Designing a minibinder against the FtsK domain of Rickettsia typhi DNA translocase FtsK

This site on Rickettsia typhi FtsK poses a mixed chemical problem. Its helices place hydrophobic side chains among charged ones, while nearby strands expose backbone groups that can hydrogen-bond. A binder must cover the greasy surfaces without burying polar groups unpartnered.

Target sequence: GKPLIADLARMPHLLVAGTTGSGKSVGINAMIVSLLYRYTPEECRFIMIDPKMLELSAYDGIPHLLTPVVTEPSKAVIALKWAVKEMENRYRMMSNIGVKNIAGYNEKILEAVKENRVIERPIQTGFDPETGKPIYETVTMNMAKLPYIVVIVDEMADLMLVSGKDIEMLIQRLAQMARAAGIHIIMATQRPSVDVITGVIKANFPSRISFKVTSKIDSR

Starting 67-residue minibinder: MSEEQRELERVLERALREILRDARRTGKPARLFVPLYIDEAVDELGGRIDYEFVRRELLRMVEEAER

A model of the two together, with the target as the first chain:
Amino acid sequence: GKPLIADLARMPHLLVAGTTGSGKSVGINAMIVSLLYRYTPEECRFIMIDPKMLELSAYDGIPHLLTPVVTEPSKAVIALKWAVKEMENRYRMMSNIGVKNIAGYNEKILEAVKENRVIERPIQTGFDPETGKPIYETVTMNMAKLPYIVVIVDEMADLMLVSGKDIEMLIQRLAQMARAAGIHIIMATQRPSVDVITGVIKANFPSRISFKVTSKIDSR
Amino acid sequence: MSEEQRELERVLERALREILRDARRTGKPARLFVPLYIDEAVDELGGRIDYEFVRRELLRMVEEAER
Repeated sequence: GKPLIADLARMPHLLVAGTTGSGKSVGINAMIVSLLYRYTPEECRFIMIDPKMLELSAYDGIPHLLTPVVTEPSKAVIALKWAVKEMENRYRMMSNIGVKNIAGYNEKILEAVKENRVIERPIQTGFDPETGKPIYETVTMNMAKLPYIVVIVDEMADLMLVSGKDIEMLIQRLAQMARAAGIHIIMATQRPSVDVITGVIKANFPSRISFKVTSKIDSR
Repeated sequence: MSEEQRELERVLERALREILRDARRTGKPARLFVPLYIDEAVDELGGRIDYEFVRRELLRMVEEAER
């Protein structure tokens, strides 16, 4: 059977491999549909990368998408860079209010909103012109919760051909740190070769799903 | 004006020049380039000036420069 994603906070980063006819597409779509059934656009957003334009275009136009489905490999690198930047921003936001993950962050925001409170913090804005001592002001945090973001790459092989080194670096950074920031990755390929699923990729995706060709047919 | 405050102003003005240069080269609004320079500016100031202040101030300076 295919895993049904029930809780984003516990979702691992996933590497999904399988050749044509292996059930990979069905598995990925089941995961997407499960998330859409469970979460509103305010709770979960998607970045979908479909360089072959085969599987994910059906989702173009859903309100959960952050951008239209990304099909050009060069734009996919940009989307992954954006995900890393968003992760870094979220860590800064979590640090500013003393929480360790996005669930804790959202809990504090919602609690404060429920109580009609704002969360404030002091920030240094300059130095006294005469003494050089710090000048502070109080700022209000943005009081909106942050959605989980799921990044789906339908076929890594096409990205690895164009920018493999950049892709590995970006994936490594995301795989190591993004879960606490509420950013999750599902990466898939129909060509699970060493050039696509490198040692770096394997080391950073311990949760893997492999679909076999029809010669190992079992009920799905 | 203190030396620390003069350094803050120099760091921000240098970042602004880079931002405006990128905007001219690409023909895109300068505000799109501000995020690329905040971390460097904060690092040049030894982390003493808050990231959010640097972001706000660079955005203000860009808006003023494009008026």

Every structure and verdict here reflects how a predictive model sees the interface, and none is a laboratory measurement. Each candidate carries mutations in the binder and is compared with the baseline, the best design so far.

1. K28->W replaces a loop lysine that has no stable target contact. With this mutation, the baseline is predicted to be far outperformed. The tryptophan rests against target T67, V70, K75 and I78, and its broad ring probably buries nonpolar surface that lysine leaves open. W28 is carried forward.

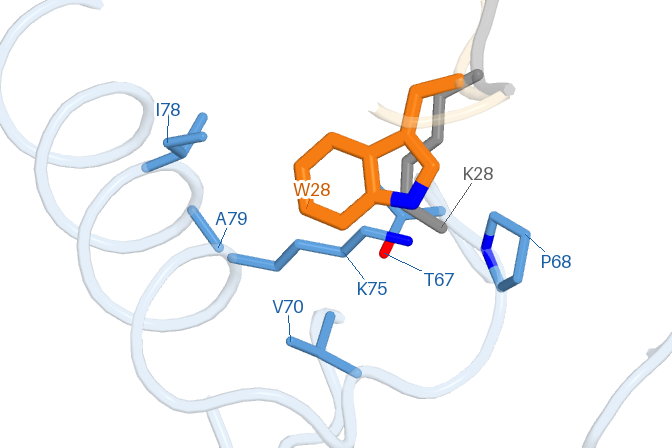
K28->W, with the old side chain gray, the new one orange, and target residues including T67, V70, K75 and I78 blue. Here and below, any dashes link polar atoms that lie close in one sampled model; a bond that most other predictions lack is treated as absent in the text.

2. P29->D changes the next loop residue, which also lacks a lasting contact. The computed verdict is slightly improved binding. Aspartate finds no partner either, although binder L36 now meets target K85. The contacts offer no clear explanation, but D29 joins the baseline.

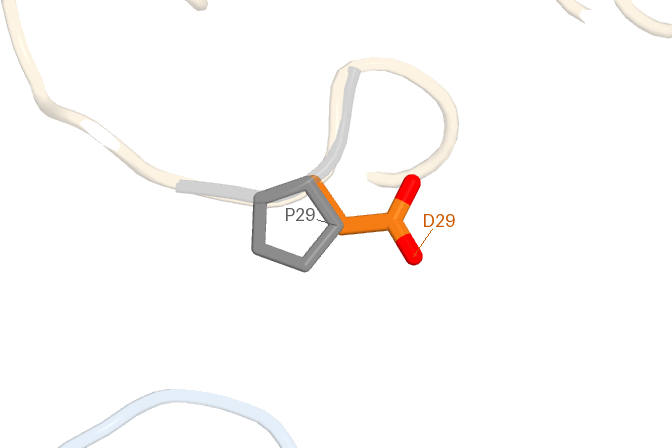
P29->D, with no target residue close enough to show.

3. Q5->M, W28->E and Y51->D alter a helix 1 hydrogen bond to the target F127 backbone, the tryptophan patch, and a helix 3 contact with target N89 and R92. Together they are predicted to impair binding severely. No reliable bound arrangement emerges. Placing a charge on the nonpolar patch is a plausible cause, though not isolated here. The baseline stays.

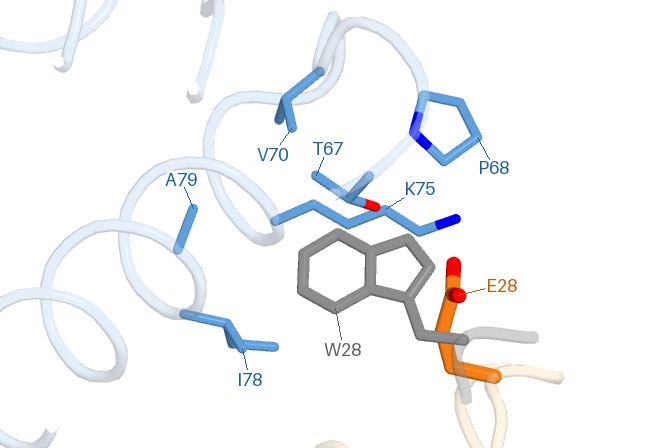
W28->E beside target T67, V70, K75 and I78.

4. M1->L and S2->W change the N-terminus near target P129, while P35->Q replaces a helix 2 contact with target W82. This candidate is expected to match the baseline. L1 takes over backbone hydrogen bonding from S2, W2 touches target P129, and Q35 hydrogen-bonds to target E86. That bond may only repay the cost of shedding water. None is kept.

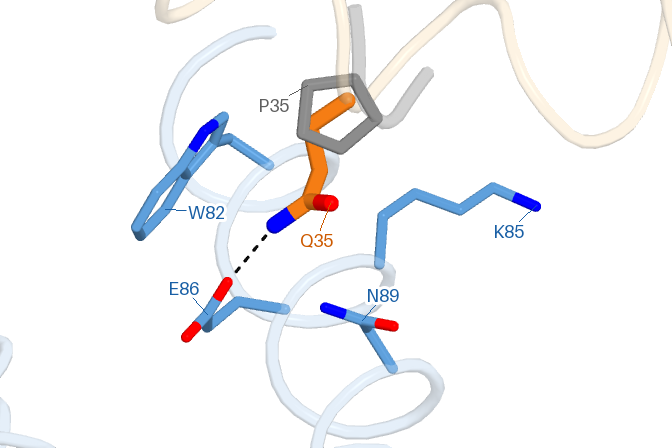
P35->Q near target W82, K85, E86 and N89.

5. S2->Y alone removes the serine that hydrogen-bonds to the backbone of target D128 and P129. The modelled verdict is essentially unchanged binding. Tyrosine leans on target P129 instead, suggesting that this terminus can trade contacts at little cost. S2 remains.

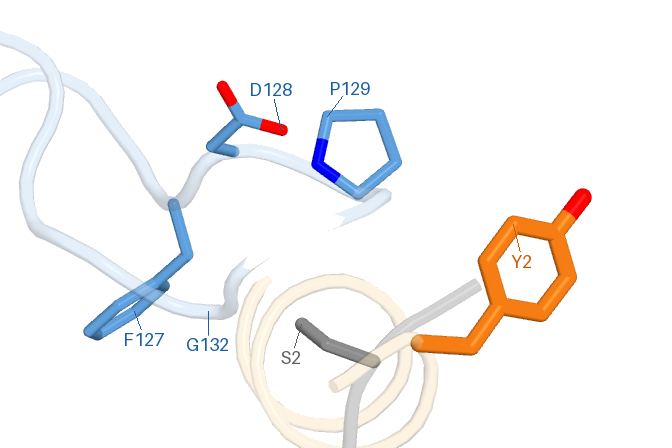
S2->Y near target F127, D128, P129 and G132.

6. L36->F alters helix 2 where it faces target K81, W82 and K85, I49->F alters a loop against target Q124, G126 and F127, and V54->I changes a noncontacting helix 3 residue. Swapped in, they boost predicted binding. F36 keeps the same partners, F49 lies against target T125 and G126, I54 stays off the interface, and binder W28 also reaches target A79. The fit may be snugger, but no single mutation can claim the credit. All three enter the baseline.

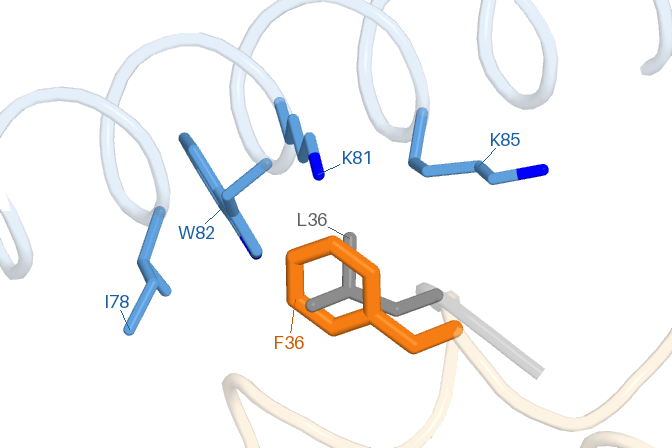
L36->F beside target I78, K81, W82 and K85.

7. P35->S and F36->L change helix 2 residues touching target K85, and Y51->R replaces a tyrosine hydrogen-bonded to target R92. The candidate is predicted to equal the baseline. S35 only grazes the target, L36 retains target K81 and W82, and R51 sits against R92 despite their like charges. These positions seem fairly tolerant. The baseline stands.

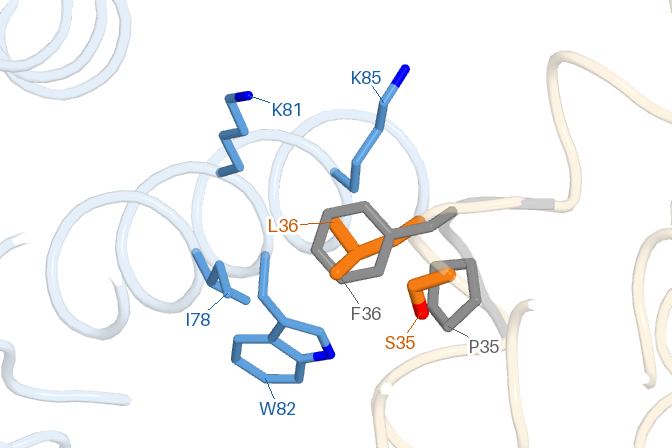
F36->L and P35->S beside target I78, K81, W82 and K85.

8. R48->E reverses the charge of a loop residue that touches target F127 and bonds through its backbone to target Q124. The verdict is little change in predicted binding. Glutamate preserves both contacts and adds a backbone bond to target G126, so the main chain may matter more than charge here. R48 stays.

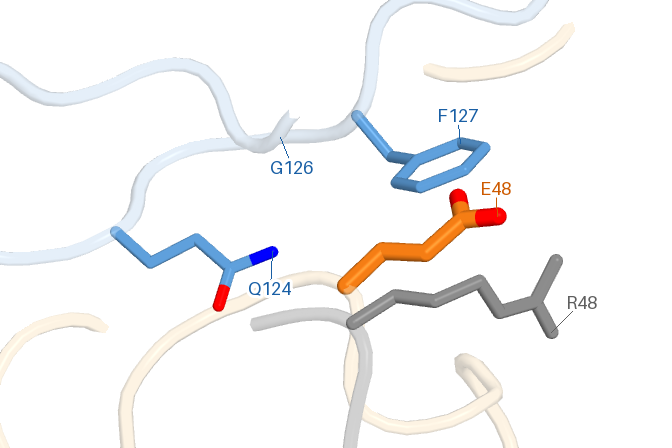
R48->E beside target Q124, G126 and F127.

9. R25->E changes a helix 1 residue skimming target K75, W28->F shrinks the ring on the target V70 patch, and F36->I alters a contact with target K81, W82 and K85. The set sharply impairs modelled binding. E25 has no stable partner, F28 holds only target K75 and I78, and I36 scarcely reaches the surface. Loosening two hydrophobic contacts together is the likely cost, and the set is dropped.

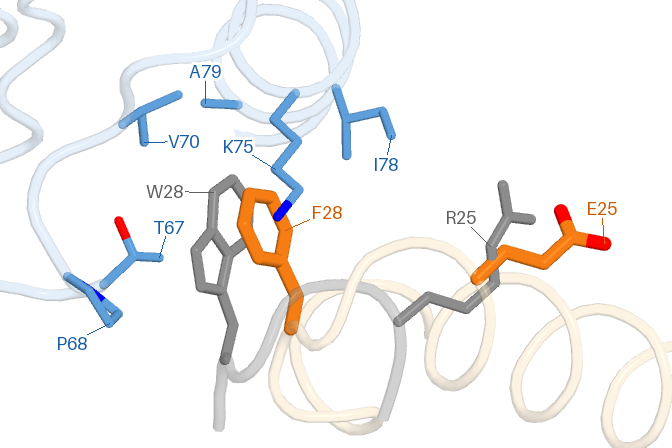
W28->F and R25->E near target T67, V70, K75 and I78.

10. G47->N adds a side chain to a loop position that brushes target Q124. If it goes ahead, predicted binding stays level with the baseline. Asparagine is equally peripheral, apparently with little to engage, and is not adopted.

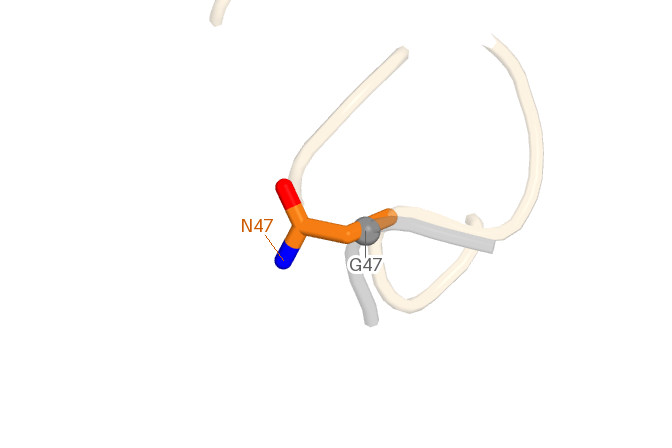
G47->N, with no target residue near enough to draw.

11. L32->T replaces a helix 2 leucine that lies against target W82 and hydrogen-bonds to it through the backbone. The computed verdict is reduced binding. Both contacts survive, but binder R48, F49 and E52 lose contacts along the target strand. Threonine is smaller, more polar and less suited to helices, so it may shift how the binder sits. L32 is retained.

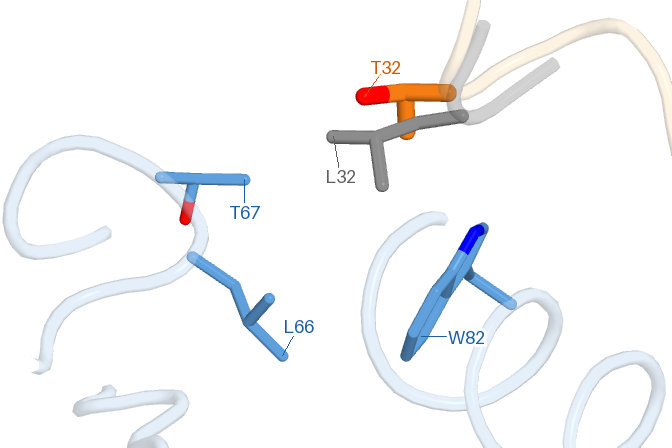
L32->T beside target L66, T67 and W82.

12. W28->F now comes alone, replacing the ring that spans target T67, V70, K75, I78 and A79. The swap weakens predicted binding. Phenylalanine keeps all those partners except A79, which suggests that ring size matters as well as aromatic character. W28 remains.

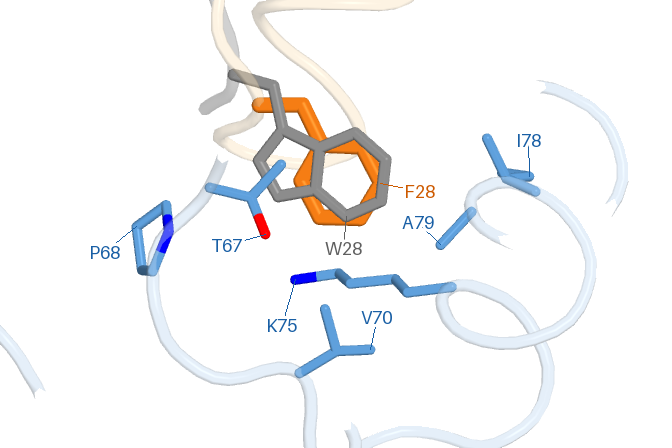
W28->F beside target T67, V70, K75, I78 and A79.

13. F49->N puts a polar side chain where the loop's ring covers target T125 and G126. This candidate is expected to bind about as well as the baseline. Asparagine hydrogen-bonds to the target T125 backbone, plausibly offsetting the lost packing. The baseline keeps F49.

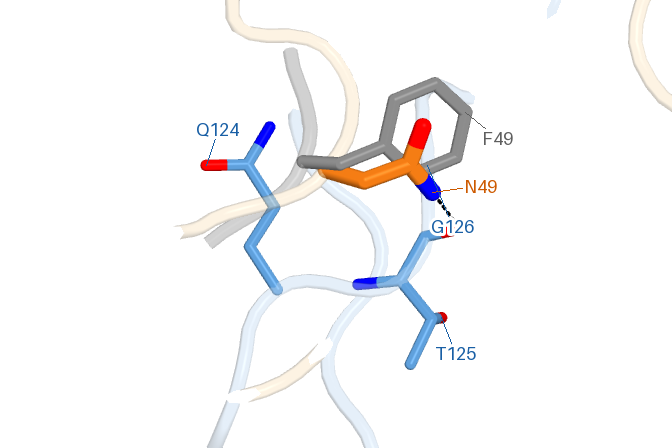
F49->N beside target Q124, T125 and G126.

14. F33->V shrinks a helix 2 contact with target I78, D50->Q changes a loop residue backbone-bonded to target Q124, and E52->I alters a helix 3 contact with target I123. The predicted verdict is greatly reduced binding. Q50 and I52 still touch I123, but the backbone bond disappears, V33 disengages, and binder W28 leaves target T67, V70 and K75. Both regions seem disturbed, with no single cause isolated. All three are discarded.

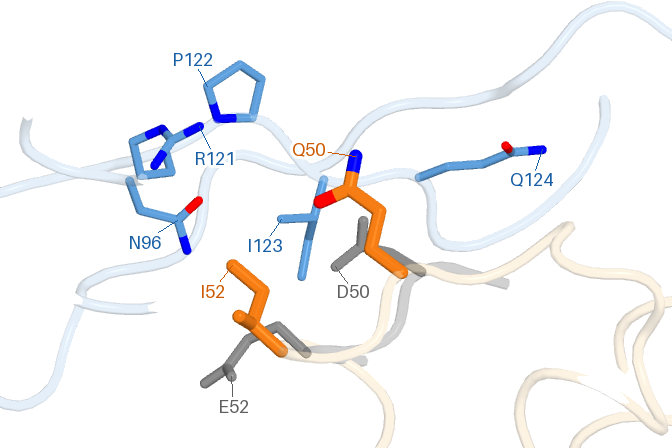
D50->Q and E52->I near target R121, I123 and Q124.

15. P35->Q changes a contact with target K85, while R48->I and D50->L replace the loop residues whose backbones bond to target Q124. Together they strongly impair computed binding. Q35 still meets K85 and I48 bonds to the target F127 backbone, but both Q124 bonds vanish and binder F49 loses its contacts. Since candidate 4 tolerates Q35, the loop mutations are the likelier cause. The baseline holds.

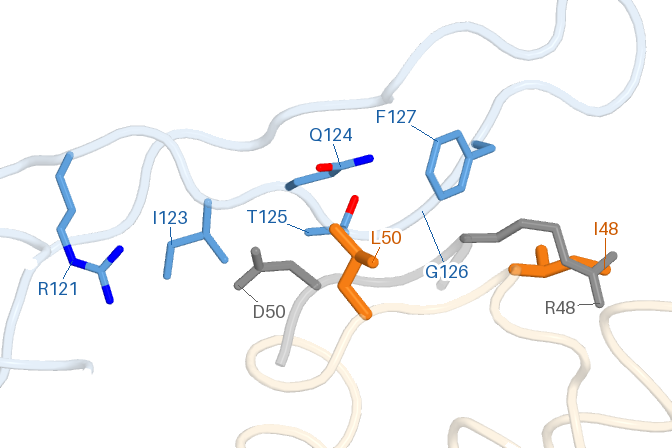
D50->L and R48->I along target I123, Q124, T125, G126 and F127.

16. E4->A, L20->E and R25->E all lie in helix 1, where E4 hydrogen-bonds to the target F127 backbone, L20 has no regular target partner and R25 grazes target K75. With them, the baseline is predicted to be matched. A4 loses contact, while E20 and E25 add none, so the E4 bond appears dispensable. None is carried forward.

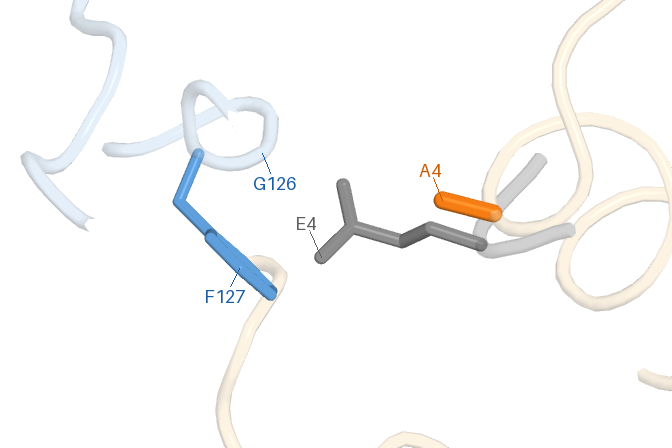
E4->A near target G126 and F127.

17. R25->Q, D39->T and R48->F alter a glancing contact with target K75, a helix 2 salt bridge to target K85, and the loop beside target Q124 and F127. The modelled verdict is weaker binding. F48 keeps its partners, but Q25 and T39 have none, and binder F36 loses target K85. The missing salt bridge is a reasonable but unproven explanation. The baseline is unchanged.

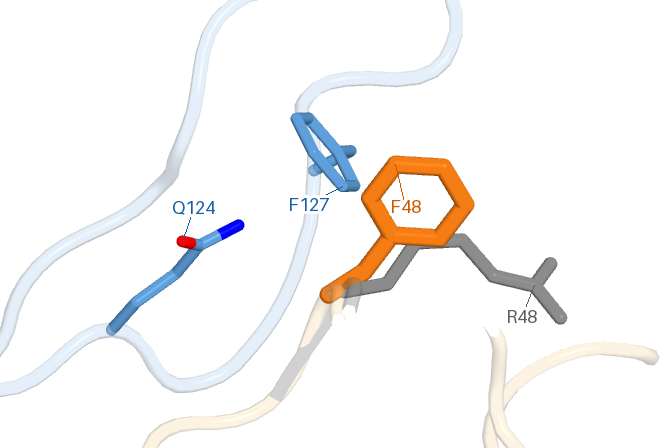
R48->F beside target Q124 and F127.

18. W28->L removes the ring from the target V70 patch, R48->K changes the contact with target Q124 and F127, and E52->D shortens a side chain touching target I123. These swaps greatly reduce predicted binding. L28 reaches only target K75 and I78, K48 and D52 make faint contacts, and binder D39 loses its salt bridge. The smaller residue at position 28 probably contributes, in line with candidate 12. The set is rejected.

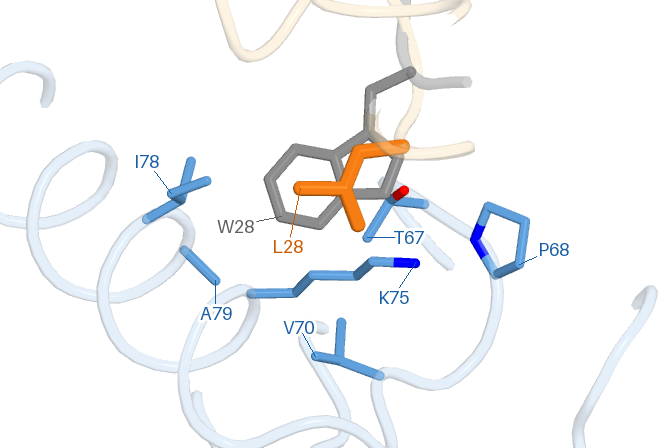
W28->L near target T67, V70, K75 and I78.

The best design overall is candidate 6, which carries K28->W, P29->D, L36->F, I49->F and V54->I and is predicted to bind far better than the start, with a confidently modelled interface.

Final sequence: MSEEQRELERVLERALREILRDARRTGWDARLFVPFYIDEAVDELGGRFDYEFIRRELLRMVEEAER

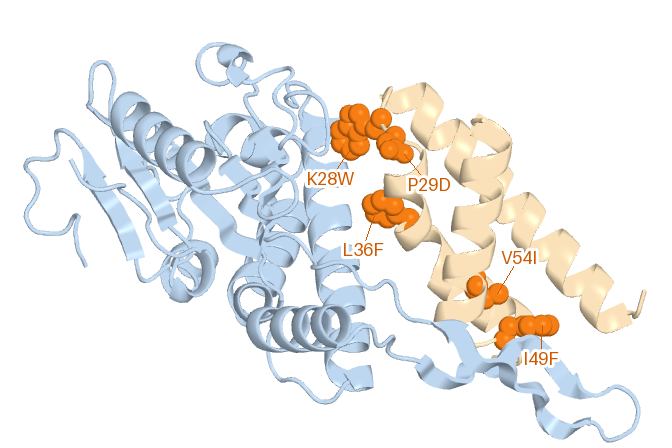
The final complex, with the target pale blue, the binder pale orange and the mutated side chains as orange spheres.

Above all, the predictions favor tryptophan at binder position 28, spread across target T67, V70, K75, I78 and A79. Even phenylalanine falls short there. In helix 2 they favor leucine over threonine at 32, against target W82. Evidence from combined mutations also supports phenylalanine at 33, phenylalanine or leucine at 36, and aspartate at 39 opposite target K85.

Along the target strand, the predictions favor a loop at binder positions 48 to 50 that keeps its backbone hydrogen bonds to target Q124. Position 48 accepts arginine or glutamate and 49 accepts phenylalanine or asparagine, while D50 seems worth preserving, although it is never changed alone. The N-terminal mutations offer no predicted gain. The changes to avoid are those that shrink or charge position 28, loosen helix 2 from the target, or pull the loop away from the strand.